# Designing a nanobody against a peptidase C39-like domain

The target is a peptidase C39-like domain-containing protein from Pseudomonadota, and the sequence shown may be one domain of it. The binder is a nanobody, numbered sequentially along its chain.

Target sequence: MPNLTFQQFTGLSCGAACLLVAAKELGIAQMPDMTGSGVPNTGMWIGQPLELSNGCERAIYAVTANGVDTYSMPDGIARAGQMLGLDVSVSMSGCVVPKVLEWKYPNVRDQLDELGVEILSGTPALAENERMLVAVGIGGLGLHWVLYRSDGTYMDPAYARNYTCSLWGMGQLGVLRYIDTGIYVVVGTPTV

Starting nanobody: QVQLQESGGGLVQAGGSLRLSCAASGRKSKFNIMGWFRQAPGKEREFVAAIKMIAGNTKYVDSVKGRFTISRDNSKNTVYLEMNSLKPEDTAVYYCGARRARPNAGLGVDDFAYWGQGTQVTVSS

Backbone model:
């Protein structure tokens, strides 16, 4: 599968867009039954081909953002990834941003526990069959998700572009540089 | 702590059926994958079947495909193994296993961290 690109349909759907691209690259062929997720009914998408479309992205975003018009958090991304049939893990590196996340959003840890997902320490090393969603900070105020691959490339759904440079070289001409928050969601081809 | 409790084993004649259950309970008892392994006398514990608790995907060892069906009930935090067309070679202690999501994990005995006590299944000829 070549390195795909896709543009997020809103400024808040970046996590869903990254997950959609990851799922397509990892060979997920059809939209899953998401009706048992506890999030508003997404049943109209069951069995539709998984395609790089705003329709598939919206259905995924309903799960990743828990049906609310907000940034997706690691628990929502993990839930959608598992519902897509992917293997999912969550890692956090560094002290400040992960601790602020846990303090301000304590439900994230509880939700990950309900999904059977532990929060691992450190920066993951990717196998060929894995993709990583990286939470980045923008200008100290914004949160964004980009997709990282085992070949060392990034996909940024804000611009529908693949990059071979580091996170520091991404962003809007170096003015709003991306800063790695140390929050990662790794998805991989299913073992089952 | 986490407890996995198997039930439903017993003695059955060849061609018969049994249904095994495994209920998970305790603190942090939600798992990404649950499954069944079996150990015949003098043999190593071997994979039988597994299910992803959220997505529902299943996998079976070849020798049981078409005869055994694994399922789950998330409201009861329980997995089941429906065993049909049982053969004497299915005789073993059946163990429920569980694991959390983590990188590079497979479906081997060493990949599962939580185990039940086991339930005996005996198939007479």
């Amino acid at each position: 599968m070549p390195n795909l690109t896709f543009q997020q349909f809103t400024g808040l759907s970046c996590g869903a867009a990254c997950l959609l691209v990851a799922a397509k690259e990892l060979g997920i062929a059809q939209m899953p039954d998401m009706t048992g997720s506890g999030v508003p009914n997404t049943g109209m998408w069951i069995g539709q081909p998984l395609e790089l479309s705003n329709g598939c992205e919206r259905a995924i975003y309903a799960v990743t953002a828990n049906g609310v018009d907000t940034y997706s958090m690691p628990d929502g991304i993990a839930r959608a990834g598992q519902m897509l049939g992917l293997d999912v893990s969550v890692s956090m590196s560094g002290c400040v941003v992960p601790k602020v996340l846990e303090w301000k959003y304590p439900n994230v840890r509880d939700q990950l526990d309900e999904l059977g997902v532990e929060i691992l320490s450190g920066t993951p090393a990717l196998a060929e069959n894995e993709r990583m969603l990286v939470a980045v900070g923008i200008g100290g105020l914004g949160l964004h998700w980009v997709l990282y691959r085992s070949d060392g490339t990034y996909m940024d759904p804000a611009y529908a572009r693949n990059y071979t440079c580091s996170l520091w070289g991404m962003g809007q001409l170096g003015v709003l540089r991306y800063i790695d928050t140390g929050i990662y969601v790794v998805v991989g081809t299913p073992t089952v | 702590q986490v407890q996995l409790q198997e039930s439903g084993g017993g003695l059955v004649q060849a061609g018969g059926s049994l249904r095994l259950s495994c209920a998970a309970s305790g603190r942090k008892s939600k798992f990404n994958i649950m499954g069944w392994f079996r150990q015949a006398p003098g043999k190593e514990r071997e994979f039988v079947a597994a299910i992803k608790m959220i997505a529902g995907n299943t996998k079976y060892v070849d020798s049981v495909k078409g005869r055994f069906t694994i399922s789950r009930d998330n409201s009861k935090n329980t997995v089941y193994l429906e065993m049909n067309s049982l053969k004497p070679e299915d005789t073993a202690v059946y163990y429920c296993g569980a694991r959390r999501a983590r990188p590079n994990a497979g479906l081997g005995v060493d990949d599962f961290a939580y185990w039940g006590q086991g339930t005996q299944v005996t198939v007479s000829s």

The site on the target combines three kinds of surface. One helix offers Gln82, Met83 and Leu84, and another offers Asp113, Glu114 and Leu115. Strands contribute Asp87, Val88, Ser89, Glu130, Val186, Val187 and Gly188. Loops between and around them supply Gly85, Leu86, Gly116, Val117, Glu118, Asn129 and Val192, among others. Greasy patches therefore lie close to several acidic side chains.

The starting nanobody meets this surface with all three of its variable loops. In CDR1, Lys30 pairs with the target's Glu114. In CDR2, Lys52 pairs with Asp87, Ile54 rests on Gln82, Met83 and Leu115, and Asn57 touches Val192. In CDR3, Arg100 reaches Glu118, and Ala101 shares a backbone hydrogen bond with Gly116.

Both the structures and the outcomes here are computed, not measured: each verdict on binding reflects how a structure prediction model scored the interface. Each design changes the working design, meaning the best one so far.

## 1. Pro103→Thr

Q: Binder Pro103, in CDR3, rests against the target's Leu120. What happens when it becomes threonine?

A: The mutation is strongly favored by the calculation, and it joins the working design. Thr103 now touches Asp87, Val88, Glu130, Val186 and Val187, and hydrogen-bonds to Glu130. Nearby, binder Arg102 gains a backbone hydrogen bond with Val88, and Asn104 meets Glu130. A likely reason is that threonine offers a hydroxyl to an acidic neighbor, which proline cannot do.

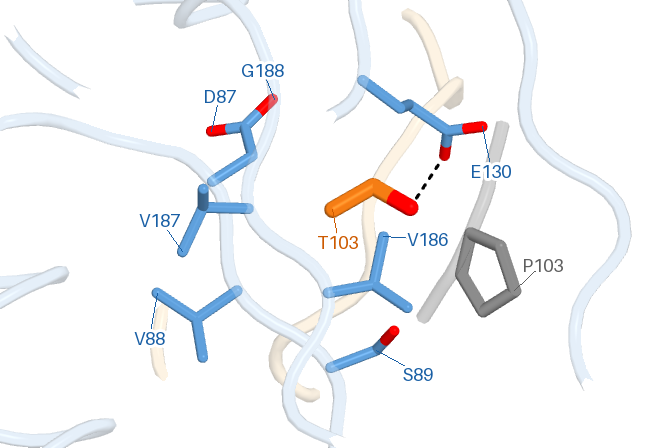
Close-up of Pro103→Thr, with the old side chain in gray, the new one in orange and target residues, including Asp87, Glu130 and Val186, in blue. In every panel, a dashed line is a polar contact in that particular model; some don't hold up in repeat predictions, and the text doesn't count them.

## 2. Arg100→Thr

Q: Arg100, also in CDR3, lies along the target's Gly116 and Glu118 and forms a salt bridge with Glu118. Can threonine take its place?

A: This one is disfavored by the calculation, so Arg100 stays. Thr100 still touches Gly116 and Glu118, but the salt bridge is gone. Losing a positive charge beside an acid probably accounts for the predicted weakening.

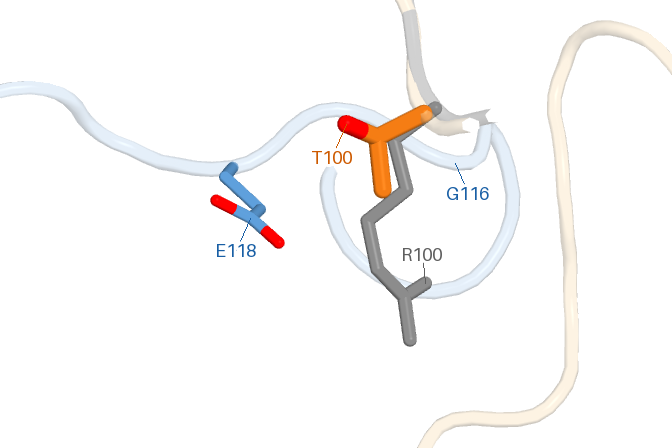
Close-up of Arg100→Thr beside the target's Gly116 and Glu118.

## 3. Ala101→Asp

Q: Ala101 sits mid-CDR3, touching the target's Val117 and sharing a backbone hydrogen bond with Gly116. What does an acidic side chain do here, with the target's Asp87 not far off?

A: It is predicted to strengthen binding, and the working design now carries Asp101. The new side chain hydrogen-bonds to Gln82 and to the backbone of Val88, while backbone hydrogen bonds link the residue to Gly116 and Glu118. Those polar contacts may outweigh the like charge near Asp87. Elsewhere, binder Lys28 gains a salt bridge with Asp113, while Arg100 loses its own with Glu118.

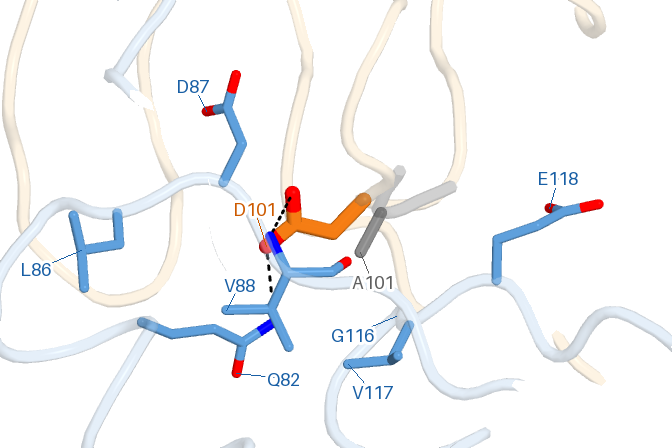
Close-up of Ala101→Asp with target residues including Gln82, Asp87, Val88 and Gly116.

## 4. Asn32→Ile

Q: Asn32, in CDR1, makes only slight contact with the target's Gln82, Leu115 and Gly116. Would a greasy side chain make more of the spot?

A: Isoleucine is predicted to weaken binding severely, and Asn32 is kept. The model reaches no placement it trusts, so there are no new contacts to read. Asn32's few contacts do not explain so large a drop; swapping a polar side chain for a greasy one may be part of it.

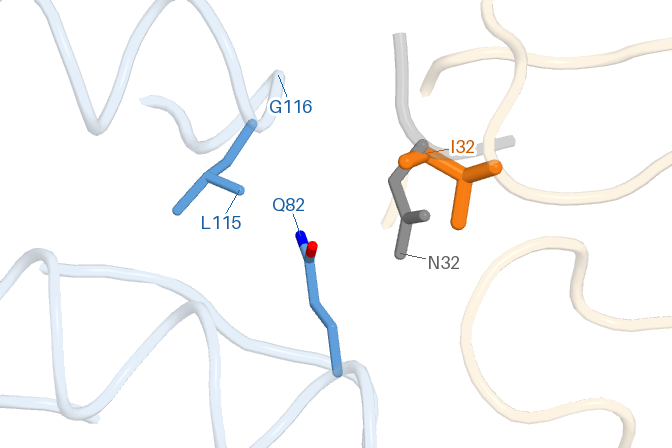
Close-up of Asn32→Ile near the target's Gln82, Leu115 and Gly116.

## 5. Lys30→Arg

Q: Lys30, in CDR1, lies against the target's Glu114. Arginine carries the same positive charge, so is the exchange harmless?

A: Not by this calculation, which strongly disfavors it; the working design keeps lysine. No reliable docked arrangement emerges. Charge is unchanged, so it cannot be the cause, and the contacts offer no clear explanation.

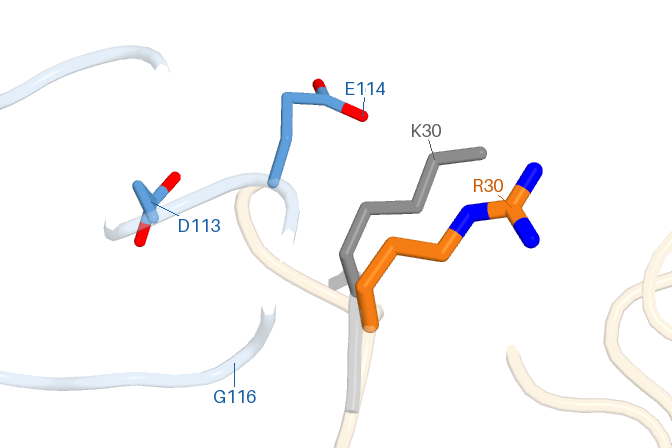
Close-up of Lys30→Arg with the target's Asp113, Glu114 and Gly116.

## 6. Arg102→Phe

Q: Arg102, in CDR3, shares a backbone hydrogen bond with the target's Val88, and its side chain lies by Glu118. What if it becomes an aromatic residue?

A: Phenylalanine is predicted to weaken binding by a wide margin, so Arg102 remains. The interface is not modelled with confidence, leaving its contacts unknown. One plausible factor is the loss of a positive charge close to Glu118.

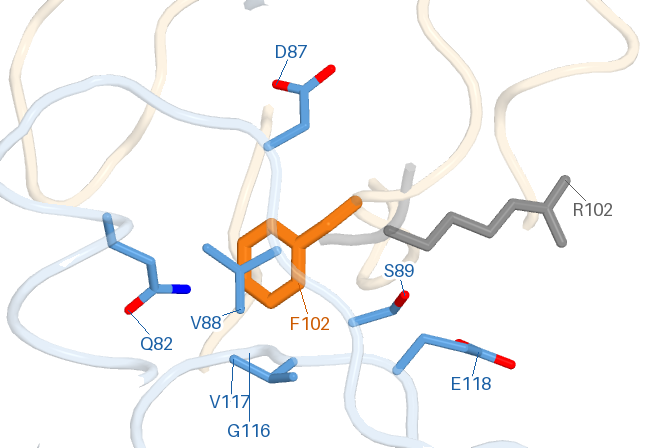
Close-up of Arg102→Phe, laid onto the earlier design's pose, with target residues including Val88 and Glu118.

## 7. Ile54→Trp

Q: Ile54, in CDR2, rests on the target's Gln82 and Met83. Does a much larger greasy side chain suit the same place?

A: Tryptophan is heavily disfavored by the calculation, and isoleucine stays. The model cannot settle on how this design would sit. The added bulk may simply be too much for the space.

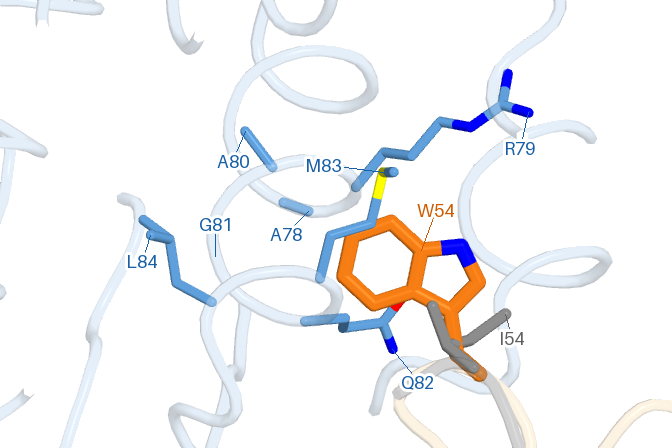
Close-up of Ile54→Trp, laid onto the earlier design's pose, with target residues including Gln82, Met83 and Leu84.

## 8. Phe31→Asn

Q: Phe31, in CDR1, has only a light touch on the target's Gly116. What changes if this aromatic becomes a small polar residue?

A: The calculation sees practically no difference, and the working design is unchanged. Asn31 touches Gly116 just as lightly. Around it, binder Thr103 gains a hydrogen bond to Ser89, while Lys28 loses its contact and salt bridge with Asp113. A side chain with so little contact probably has little to lose.

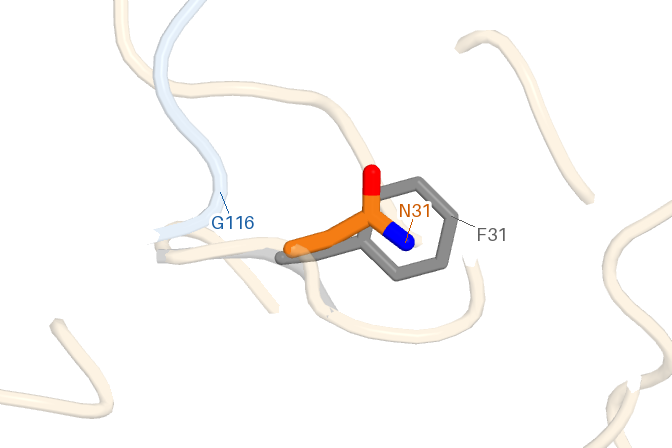
Close-up of Phe31→Asn beside the target's Gly116.

## 9. Ile54→Gly

Q: Back at Ile54, which lies on the target's Gln82 and Met83, what happens if the side chain is removed altogether?

A: Glycine is predicted to weaken binding greatly, and Ile54 is retained. Again the model gives no dependable placement. With no side chain, glycine cannot supply the greasy contact that isoleucine makes, which fits the result.

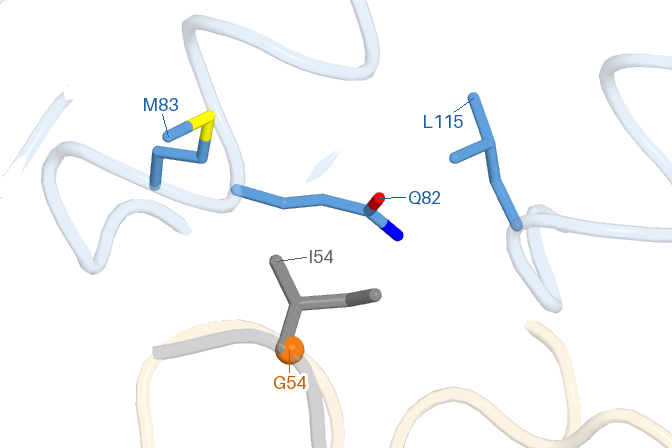
Close-up of Ile54→Gly, laid onto the earlier design's pose, with the target's Gln82, Met83 and Leu115.

## 10. Thr103→Arg

Q: Thr103 touches the target's Asp87, Val88, Glu130, Val186 and Val187, and hydrogen-bonds to Glu130. Would a long, positively charged side chain do better beside that acid?

A: It is strongly disfavored by the calculation, and threonine stays. Arg103 does form a salt bridge with Glu130, along with a hydrogen bond to the backbone of Ala125 and contacts with Ser89 and Val186. Yet binder Arg102 loses its backbone hydrogen bond with Val88, and Asn104 loses its hydrogen bond to Glu130. The larger side chain may disturb its neighbors more than its charge helps.

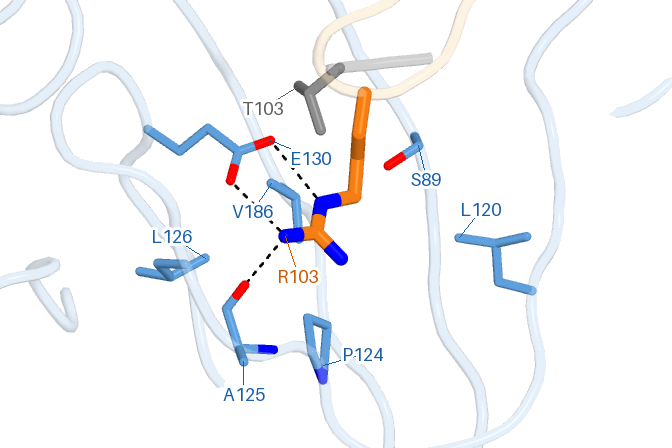
Close-up of Thr103→Arg with target residues including Ser89, Ala125, Glu130 and Val186.

## 11. Asn57→Phe

Q: Asn57, in CDR2, touches the target's Val192. What does a large aromatic side chain bring to this edge of the site?

A: The mutation is favored by the calculation, and Phe57 enters the working design. It keeps Val192 and adds Leu84 and Gly85, while binder Ala55 now meets Met83. A greasy ring probably suits the leucine and valine better than a polar amide does.

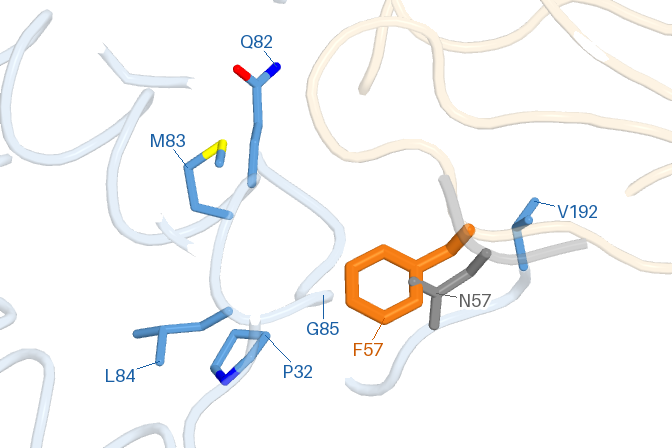
Close-up of Asn57→Phe with target residues including Leu84, Gly85 and Val192.

## 12. Lys52→Met

Q: Lys52, in CDR2, forms a salt bridge with the target's Asp87, hydrogen-bonds to the backbone of Gly85 and Leu86, and touches Val192. Can methionine, similar in length but uncharged, stand in?

A: Binding is predicted to weaken drastically, so Lys52 is kept. No trustworthy arrangement is found for the methionine version. Methionine can neither pair with Asp87 nor donate those hydrogen bonds, a likely source of the loss.

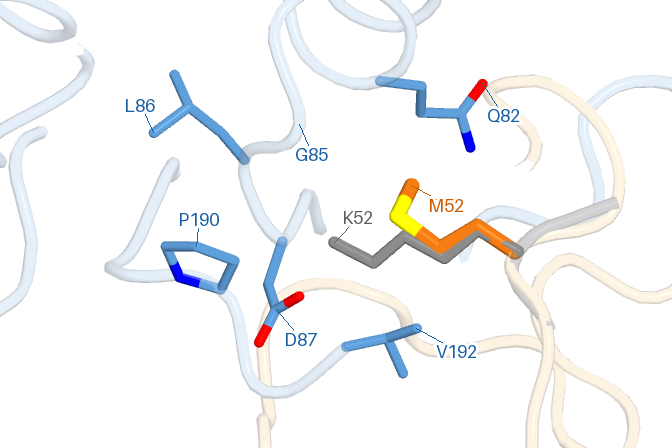
Close-up of Lys52→Met, laid onto the earlier design's pose, with target residues including Gly85, Leu86, Asp87 and Val192.

## 13. Lys28→Arg

Q: Lys28, in CDR1, lies against the target's Asp113 and forms a salt bridge with it. Does arginine serve equally well?

A: The calculation rates the two about equal, and lysine remains. Arg28 keeps the salt bridge with Asp113. Since both side chains are positively charged, a near tie is unsurprising.

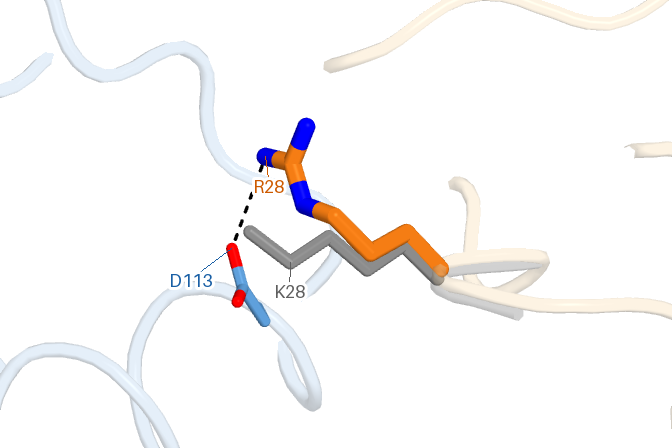
Close-up of Lys28→Arg with the target's Asp113.

## 14. Asp101→Ala

Q: Asp101 hydrogen-bonds to the target's Gln82 and to the backbone of Val88, though it sits near the like-charged Asp87. With Phe57 now in place, what if position 101 returns to alanine?

A: The reversal is disfavored by the calculation, and Asp101 stays. Ala101 retains a backbone hydrogen bond with Gly116 and touches Val117, but both side-chain hydrogen bonds disappear. Their loss is the likeliest reason, although binder Lys59, Arg100 and Arg102 each lose a contact too.

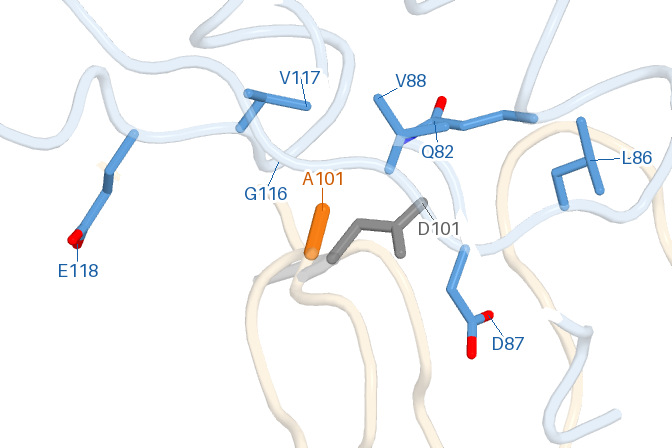
Close-up of Asp101→Ala with target residues including Gln82, Val88, Gly116 and Val117.

## 15. Ile54→Pro

Q: In the current working design, Ile54 rests on the target's Gln82 and Leu115. Could proline, compact and fairly greasy, replace it?

A: Proline is predicted to weaken binding by a large amount, and isoleucine holds its place. Pro54 still touches Gln82 and Met83, but Leu115 is lost. Binder Ala55 also loses Met83, and Phe57 loses Leu84. The thinner greasy contact may contribute, though it hardly seems enough to explain the size of the drop.

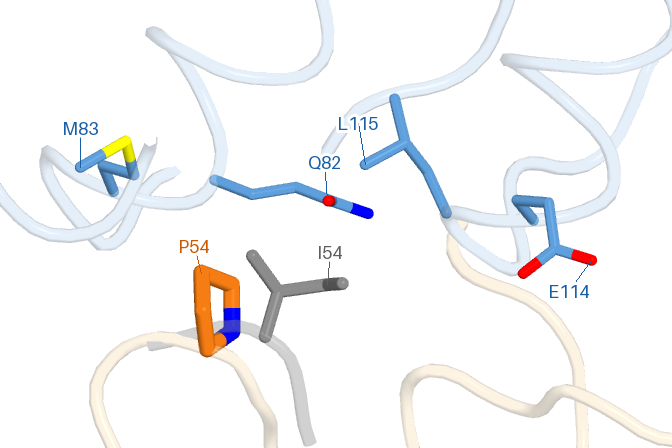
Close-up of Ile54→Pro with the target's Gln82, Met83, Glu114 and Leu115.

## 16. Phe57→Tyr

Q: Phe57 covers the target's Leu84, Gly85 and Val192. What does adding a hydroxyl to the ring do?

A: The prediction barely moves, and phenylalanine is kept. Tyr57 hydrogen-bonds to the backbone of Met83 and touches Met83, Leu84 and Gly85, but no longer Val192. Binder Asn104 also loses its contact with the side of Glu130. Gains and losses may roughly cancel, with the aromatic ring preserved.

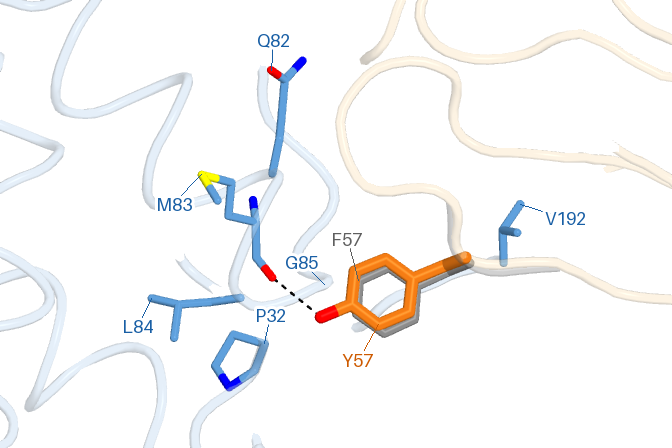
Close-up of Phe57→Tyr with target residues including Met83, Leu84, Gly85 and Val192.

## 17. Thr103→Ser

Q: Thr103 hydrogen-bonds to the target's Glu130 and touches Asp87, Val186, Val187 and Gly188 as well. Is its methyl group needed?

A: Apparently not much: the calculation puts serine level with threonine, and the working design stands. Ser103 keeps the hydrogen bond to Glu130 but loses the other contacts, and binder Asn104 lets go of Glu130. The shared hydroxyl may be what matters most here.

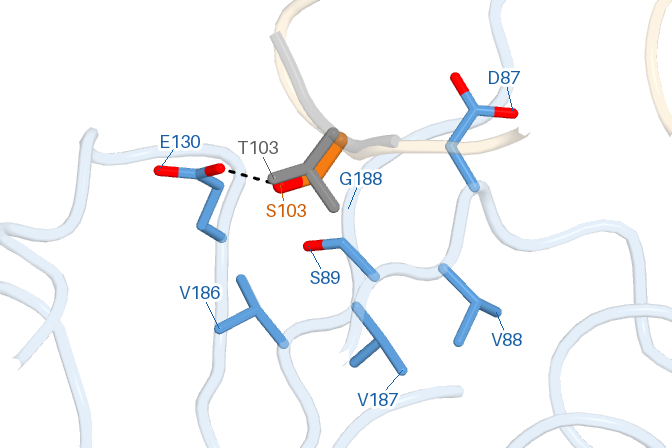
Close-up of Thr103→Ser with target residues including Asp87, Glu130, Val186 and Val187.

## 18. Asn104→Tyr

Q: Asn104, in CDR3, hydrogen-bonds to the target's Asn129 and Glu130. Can a bulky aromatic with a hydroxyl take over?

A: Tyrosine is strongly disfavored by the calculation, so Asn104 stays. The model offers no pose firm enough to interpret. Its much larger side chain may not fit where the compact amide does.

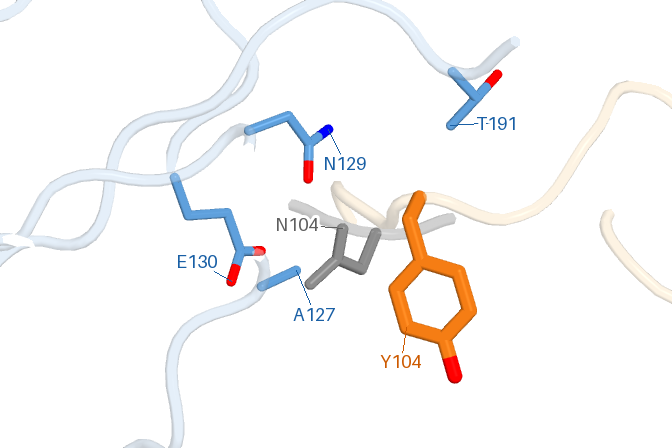
Close-up of Asn104→Tyr with the target's Ala127, Asn129, Glu130 and Thr191.

## The final design

The best design overall carries three mutations: Pro103→Thr, Ala101→Asp and Asn57→Phe. It is predicted to bind far more strongly than the starting nanobody, and its interface is modelled with confidence.

Final nanobody: QVQLQESGGGLVQAGGSLRLSCAASGRKSKFNIMGWFRQAPGKEREFVAAIKMIAGFTKYVDSVKGRFTISRDNSKNTVYLEMNSLKPEDTAVYYCGARRDRTNAGLGVDDFAYWGQGTQVTVSS

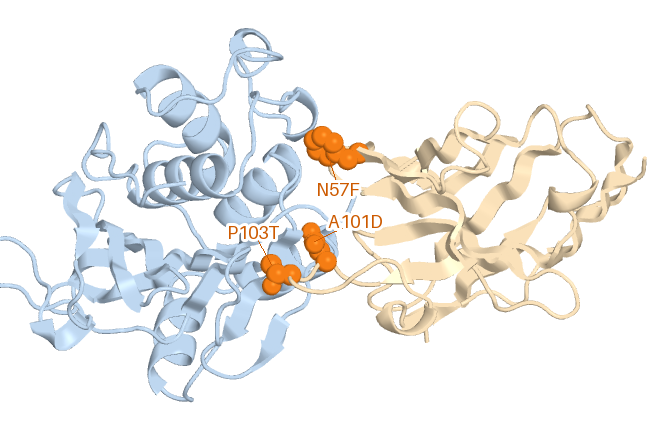
The whole final complex, with the target in pale blue, the binder in pale orange and the side chains that differ from the start as orange spheres.

## What this target wants from a binder

The predictions favor positive charge where the target is acidic. Lys52, beside Asp87, is the clearest case, since uncharged methionine fails there. At position 28, facing Asp113, lysine and arginine do equally well, but at position 30, near Glu114, only lysine holds up. Arginine is also favored over the uncharged residues tried at 100 and 102, although the salt bridge from Arg100 to Glu118 is absent from the final model.

Position 54 calls for a mid-sized greasy side chain against Gln82 and Leu115: tryptophan, glycine and proline all fare badly. Position 57 favors an aromatic ring over asparagine, with phenylalanine and tyrosine about equal.

In the middle of CDR3, small polar side chains do best. Aspartate at 101 is preferred to alanine in both comparisons, despite Asp87 nearby. Position 103 wants a small hydroxyl residue near Glu130; proline is worse, and arginine is much worse even with a salt bridge. Asparagine suits 104, where tyrosine does not.

The predictions advise against adding bulk at 54, 103 or 104, removing the charge at 52, or making position 32 greasy. Position 31 appears tolerant, at least of asparagine. These remain computed preferences, and only experiment can show whether any of these designs binds.